The binder covers a largely hydrophobic patch of helices and loops on a DUF4219 domain-containing protein from Conoideocrella luteorostrata. All structures and effects on binding here are computed, not measured.

Target: MDHSKSPSSHPSLQGTSNWNQWILIIKKLAVAEGVWQYLDPEAPNRPEFNEPIELIPGLVNPDATSIVDLDADDFKRFDFLTTQYRTRLQGYYRQKKAIASIQRHIILTIGNYYDIMVLEEDVAG

Starting binder, a 66-residue minibinder: MSELVRRAYEIVRRAEETGTPLTEEDRRELREILREAEDRIDRAQVIFWIARGAAFDDELRRRRRQ

Structure prediction before any mutation:
Amino acid sequence: MDHSKSPSSHPSLQGTSNWNQWILIIKKLAVAEGVWQYLDPEAPNRPEFNEPIELIPGLVNPDATSIVDLDADDFKRFDFLTTQYRTRLQGYYRQKKAIASIQRHIILTIGNYYDIMVLEEDVAG
Amino acid sequence: MSELVRRAYEIVRRAEETGTPLTEEDRRELREILREAEDRIDRAQVIFWIARGAAFDDELRRRRRQ
């Protein structure tokens, strides 16, 4: 999806001669969203990008099957951890959406190279 | 670096270092790598290497012969 506030023309990849200019623009977009570390093709070790695991009352107290089974101290601990979980989940979805948006932008700007490489004109597989 | 990204990287870097075009087999493997990466976060890294390889291959073929 093209953002109306993006630079008016984003150069498409046309060859090795504009590779550095093209990828620099992609990098700037990804840095602005805080996700370049997940997209950098030359990074030797990409950070893990995992959805946070939802908490259940049994993690705070193995005997609990619902929140009403928690005593006051366990409930305070569960509430605190749940708040942290929600915050991490919001950040995860924000970054996930940013990554997807940048992936679409990459595909849109590599032009014919994507079509040449991914067209299934059925080279019999 | 994921295994898919490493496979794409090795194909493209070998072509660049030897100055040879991507072969039909190289292109077939890159397409398979891209298909295997379809729903993965590392798909963008795979696309970067594929685009780089395609741009190198196009430039090499254009410069060597008409």
């Amino acid at each position: 999806m093209d953002h109306s506030k993006s630079p008016s023309s984003h150069p498409s990849l046309q060859g090795t001669s504009n590779w550095n200019q093209w990828i620099l623009i992609i990098k700037k977009l990804a840095v602005a969203e805080g996700v370049w570390q997940y997209l950098d093709p030359e990074a030797p070790n990409r950070p893990e990008f995992n959805e946070p695991i939802e908490l259940i009352p049994g993690l705070v107290n193995p005997d609990a099957t619902s929140i009403v089974d928690l005593d006051a101290d366990d409930f305070k601990r569960f509430d605190f951890l749940t708040t942290q979980y929600r915050t991490r989940l919001q950040g995860y979805y924000r970054q996930k959406k940013a990554i997807a948006s940048i992936q679409r932008h990459i595909i849109l700007t590599i032009g014919n190279y994507y079509d040449i490489m991914v067209l299934e004109e059925d080279v019999a597989g | 670096m994921s295994e898919l990204v490493r496979r794409a990287y090795e194909i493209v870097r070998r072509a660049e270092e030897t100055g040879t075009p991507l072969t039909e087999e190289d292109r077939r493997e890159l397409r398979e790598i891209l298909r295997e990466a379809e729903d993965r976060i590392d798909r963008a890294q795979v696309i970067f290497w594929i685009a780089r390889g395609a741009a190198f291959d196009d430039e090499l073929r254009r410069r060597r012969r008409q």

Each candidate mutates the binder and is compared with the current lead, initially this starting design.

## Position 9

Does Tyr9 to Arg leave less predicted affinity than the starting design has? Tyr9, in helix 1, makes no lasting target contact.

Prediction: No, it holds more, and becomes the current lead. Arginine makes no lasting contact either, so the gain is unexplained.

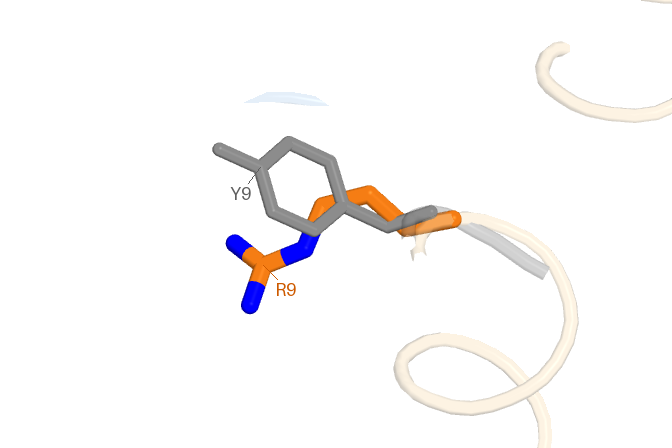
Binder Tyr9 to Arg, with the old side chain gray and the new orange; target residues, blue in close-ups, are too distant to appear. Throughout, dashed lines are the polar contacts of just the one model drawn; the text goes by what most predictions agree on, which may be fewer bonds.

## Position 48

Is modelled binding worse after Phe48 to Tyr? This helix 3 ring rests against target Trp22, Ile23, Ile26, Trp36, Leu39, Pro41 and Ile106.

Prediction: No, it binds better, and the mutation stays. Tyrosine meets target Trp19, Ile23 and Pro41 and hydrogen-bonds to Glu42. Its hydroxyl probably adds a polar anchor while the ring preserves some hydrophobic packing.

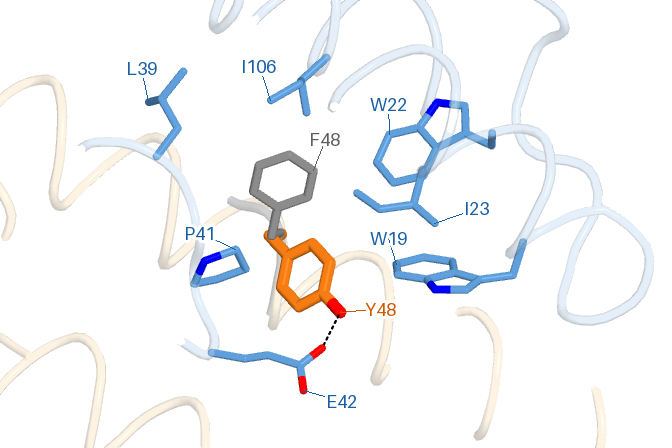
Binder Phe48 to Tyr, near target Trp19, Ile23, Pro41 and Glu42.

## Position 55

Does swapping Ala55 to Val change the computed hold? Ala55, in helix 3, touches target Gly15.

Prediction: Not really, so alanine stays. Valine also reaches target Leu13, Thr16, Trp19 and Tyr113, but losses elsewhere may offset this.

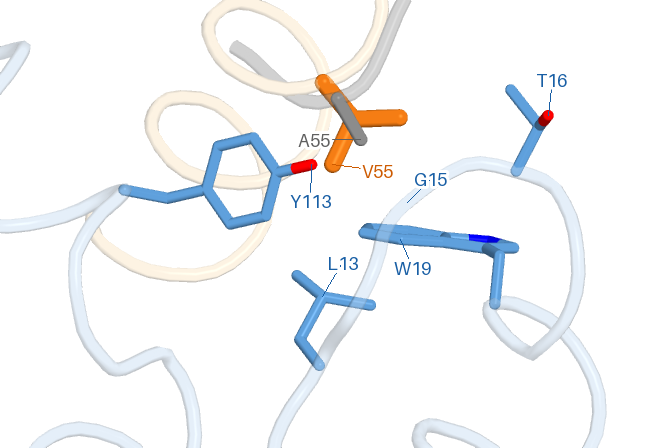
Binder Ala55 to Val, near target Leu13, Gly15 and Trp19.

## Positions 31 and 45

Do Arg31 to Phe and Gln45 to Asn make a stronger predicted binder? Arg31, in helix 2, hydrogen-bonds to the target's Met117 backbone and touches Met117, Val118 and Glu120. Gln45, in helix 3, lies against target Leu39 and Pro41, hydrogen-bonding to Arg46 and the Tyr38 and Asp40 backbones.

Prediction: No, a much weaker one, and both are dropped. Phe31 still touches target Met117 and Val118, and the shorter Asn45 keeps Pro41 and Arg46, but both lose their backbone hydrogen bonds. Either mutation could be responsible.

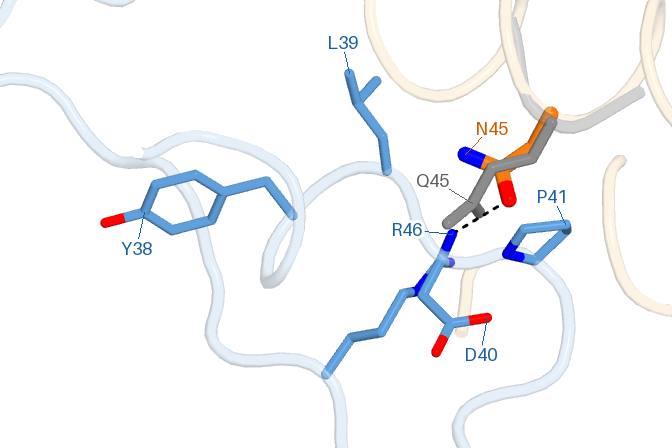
Binder Gln45 to Asn, near target Leu39, Pro41 and Arg46.

## Position 50

Is the modelled effect of Ile50 to Met enhancing, neutral or detrimental? Ile50, in helix 3, leans on target Met117.

Prediction: Strongly detrimental, so isoleucine stays. Methionine touches the same residue, leaving the cause unclear, though binder positions 40 and 41 lose some packing.

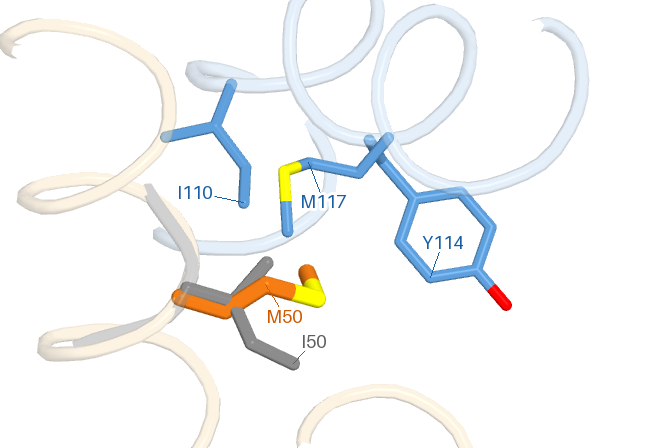
Binder Ile50 to Met, near target Ile110, Tyr114 and Met117.

## Positions 27 and 31

Do Arg27 to Leu and Arg31 to Phe leave predicted affinity intact? In helix 2, Arg27 grazes target Ile116 and Met117, while Arg31 bonds to the Met117 backbone.

Prediction: No, it drops sharply, and both are discarded. The complex is too uncertain to read contacts from. Both Phe31 candidates fare badly, casting suspicion on that mutation without isolating it.

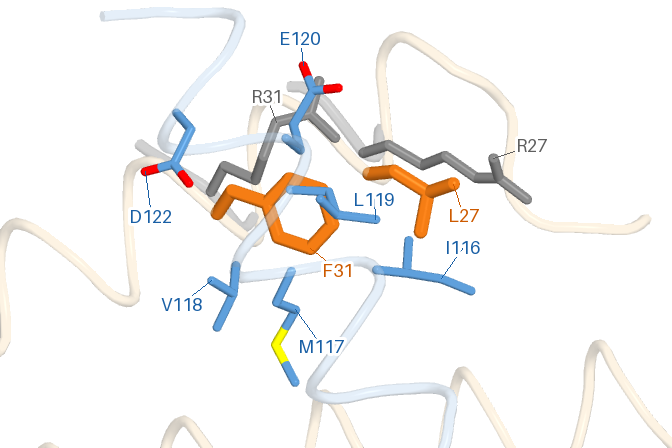
Binder Arg27 to Leu and Arg31 to Phe, near target Ile116, Met117 and Val118.

## Position 45

Does Gln45 to Glu leave less computed affinity than the current lead has? Gln45 packs and hydrogen-bonds along the target's Tyr38 to Arg46 stretch.

Prediction: Yes, far less, so glutamine stays. Glutamate forms a salt bridge with target Arg46 but loses the backbone bonds and the Leu39 and Pro41 packing. A negative charge probably sits poorly beside those nonpolar residues and backbone carbonyls.

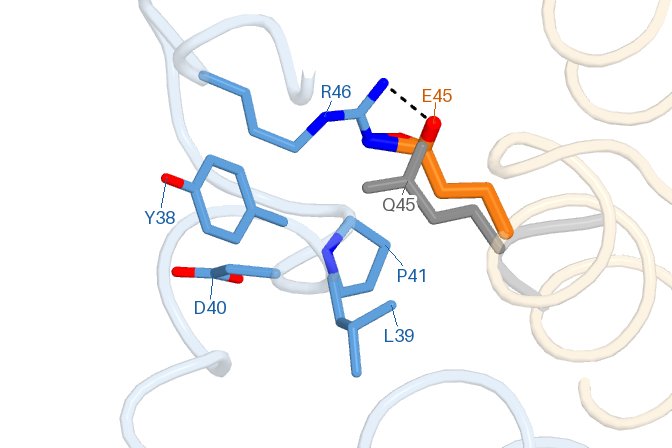
Binder Gln45 to Glu, near target Leu39, Pro41 and Arg46.

## Positions 45 and 55

Is modelled binding worse after Gln45 to Leu and Ala55 to Ser? Gln45 bonds to the target's backbone near Leu39; Ala55 touches target Gly15.

Prediction: No, about the same, and neither is kept. Leucine nestles against target Leu39, Pro41 and Arg46, while serine keeps Gly15. Hydrophobic packing may substitute for glutamine's hydrogen bonds.

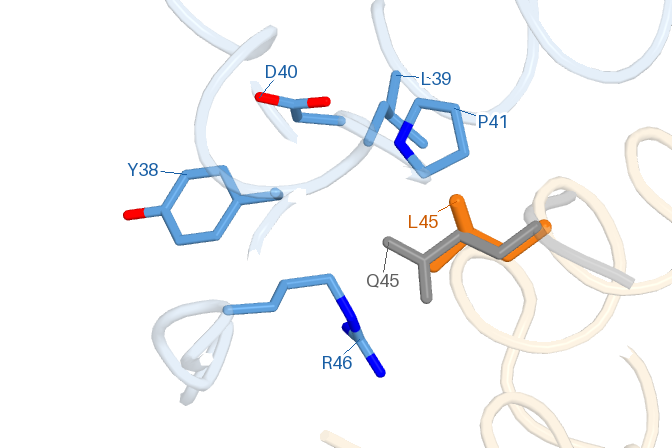
Binder Gln45 to Leu, near target Leu39, Pro41 and Arg46.

## Positions 40 and 45

With Arg40 to Asp and Gln45 to Ile swapped in, does the computed hold change? Arg40, in helix 3, touches target Ile99 and Ala100 and hydrogen-bonds to Gln103. Gln45 lies against target Leu39 and Pro41.

Prediction: Yes, it holds on better, and both join the current lead. Asp40 touches only target Ala100, while Ile45 covers Leu39, Pro41 and Arg46. Isoleucine plausibly suits this nonpolar patch, but the two contributions cannot be separated.

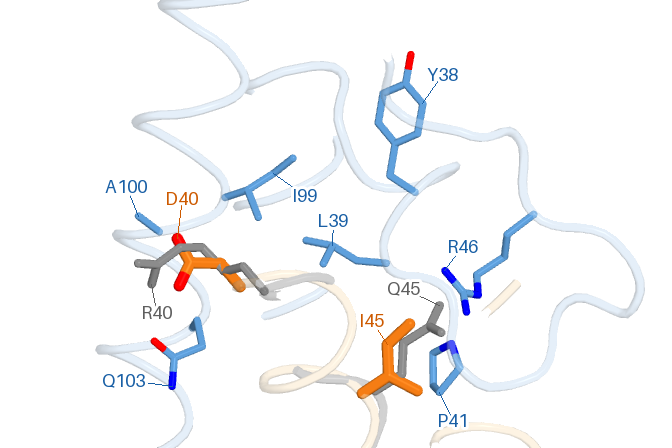
Binder Arg40 to Asp and Gln45 to Ile, near target Leu39, Pro41, Arg46 and Ala100.

## Position 48 again

Does Tyr48 to Gln make a stronger predicted binder? Tyr48 touches target Trp19, Ile23 and Pro41 and bonds to Glu42.

Prediction: No, a weaker one, so tyrosine stays. Glutamine bonds to the target's Leu39 backbone and touches Pro41 and Ile106, but loses Trp19, Ile23 and Glu42. The pocket seems to prefer a ring.

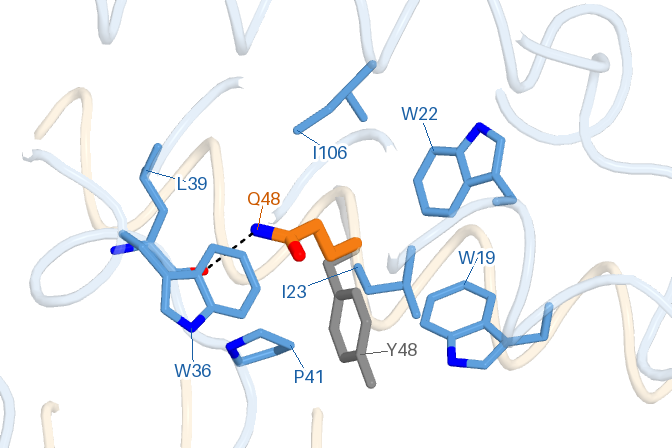
Binder Tyr48 to Gln, near target Trp19, Ile23, Leu39 and Pro41.

## Position 5

How does the modelled effect of Val5 to Ile classify: enhancing, neutral or detrimental? Val5, in helix 1, brushes target Arg46.

Prediction: Neutral, so valine stays. Isoleucine's contact is just as faint, probably too peripheral to matter.

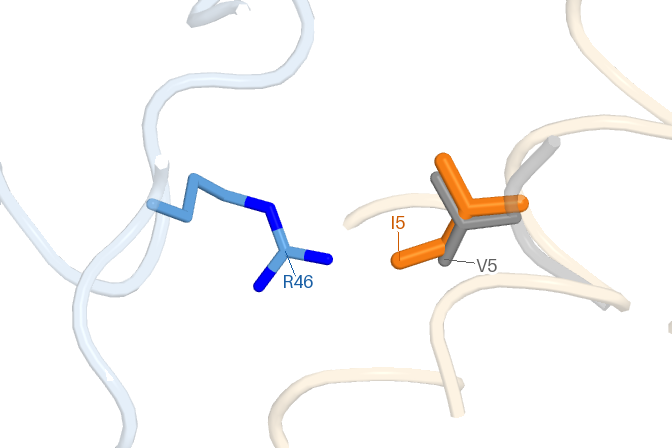
Binder Val5 to Ile, near target Arg46.

## Position 24

Does Glu24 to Gln leave predicted affinity intact? Glu24, in helix 2, has no persistent target contact.

Prediction: Yes, and the current lead stands. Glutamine also finds no partner, suggesting the charge is unimportant.

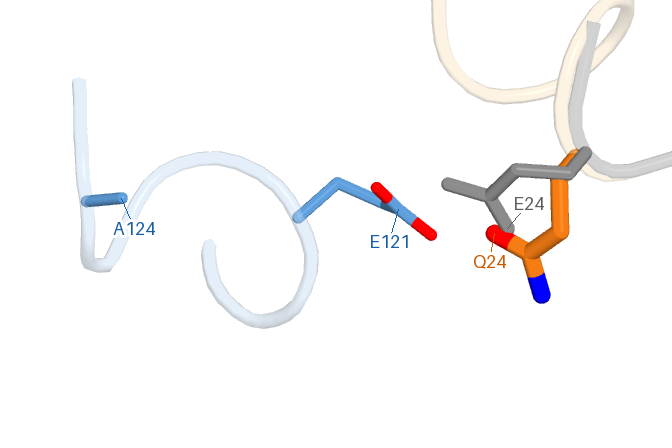
Binder Glu24 to Gln, near target Glu121 and Ala124.

## Position 51

Does Ala51 to Val lower computed affinity? Ala51, in helix 3, sits against target Trp19 and Ile110.

Prediction: No, it is about the same, and alanine stays. Valine adds target Leu13 and Tyr113, but binder Leu22 and Asp58 lose packing, perhaps cancelling the benefit.

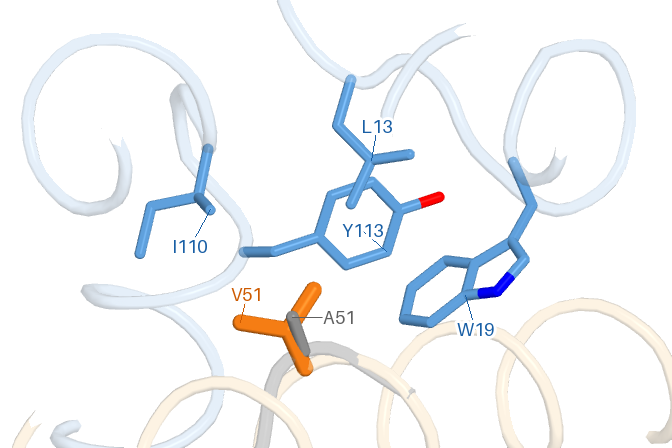
Binder Ala51 to Val, near target Leu13, Trp19, Ile110 and Tyr113.

## Position 24 again

Is modelled binding worse after Glu24 to Trp? The glutamate has no regular partner on the target.

Prediction: No, about the same, so glutamate stays. Tryptophan reaches target Glu121, a charged loop residue that probably offers a ring little.

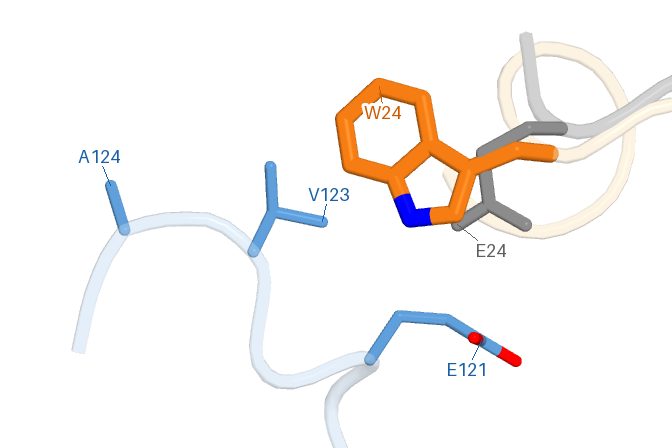
Binder Glu24 to Trp, near target Glu121 and Val123.

## Position 44

Does swapping Ala44 to Glu alter the computed hold? Ala44, in helix 3, rests on target Gln103.

Prediction: Yes, it loses much of its hold, so alanine stays. Glutamate pushes among target Leu39, Ile102, Gln103 and Ile106, bonding to the Gln103 backbone, while neighboring binder residues lose contacts. Crowding and a buried charge are likely causes.

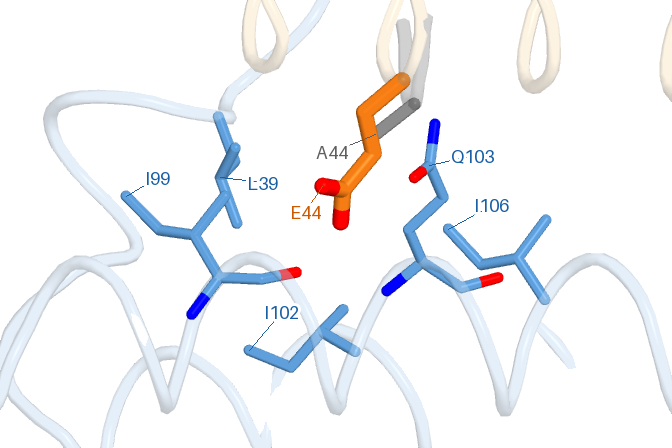
Binder Ala44 to Glu, near target Leu39, Ile102, Gln103 and Ile106.

## Position 40

Does Asp40 to Asn make a stronger predicted binder? Asp40 touches target Ala100.

Prediction: No, it binds about as well, and aspartate stays. Asparagine makes the same contact, so the negative charge appears dispensable.

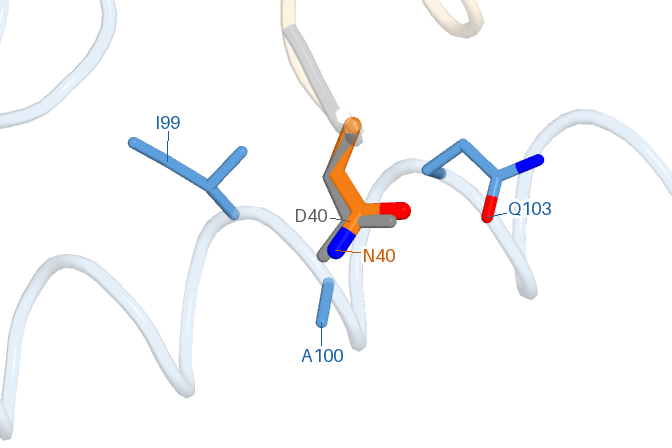
Binder Asp40 to Asn, near target Ile99, Ala100 and Gln103.

## The final design

The best design carries Tyr9 to Arg, Arg40 to Asp, Gln45 to Ile and Phe48 to Tyr. It is predicted to bind far better than the starting design, with a confidently modelled interface.

Final binder: MSELVRRAREIVRRAEETGTPLTEEDRRELREILREAEDDIDRAIVIYWIARGAAFDDELRRRRRQ

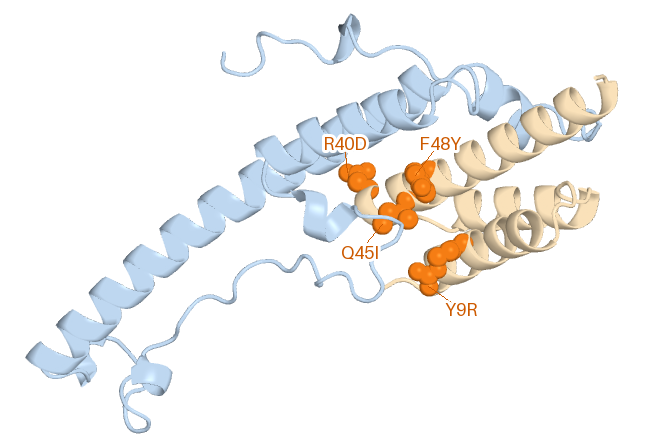
The final complex, with the target pale blue, the binder pale orange and the mutated side chains as orange spheres.

## What the predictions favor

Binder helix 3 carries most of the interface. The predictions favor tyrosine at 48, packing beside target Trp19 and bonding to Glu42, and isoleucine at 50 against Met117. They favor Ile45 over target Leu39 and Pro41, though its gain comes paired with Asp40, for which asparagine serves equally. Alanine suits 44 and suffices at 51 and 55.

In helix 2, Arg31 appears worth keeping for its bond to the target's Met117 backbone, while position 24 is tolerant. Arg9 is favored without an evident reason.

The predictions disfavor glutamate at 44 or 45, glutamine at 48, methionine at 50 and both pairings containing Phe31. Extra contacts alone do not ensure better modelled binding.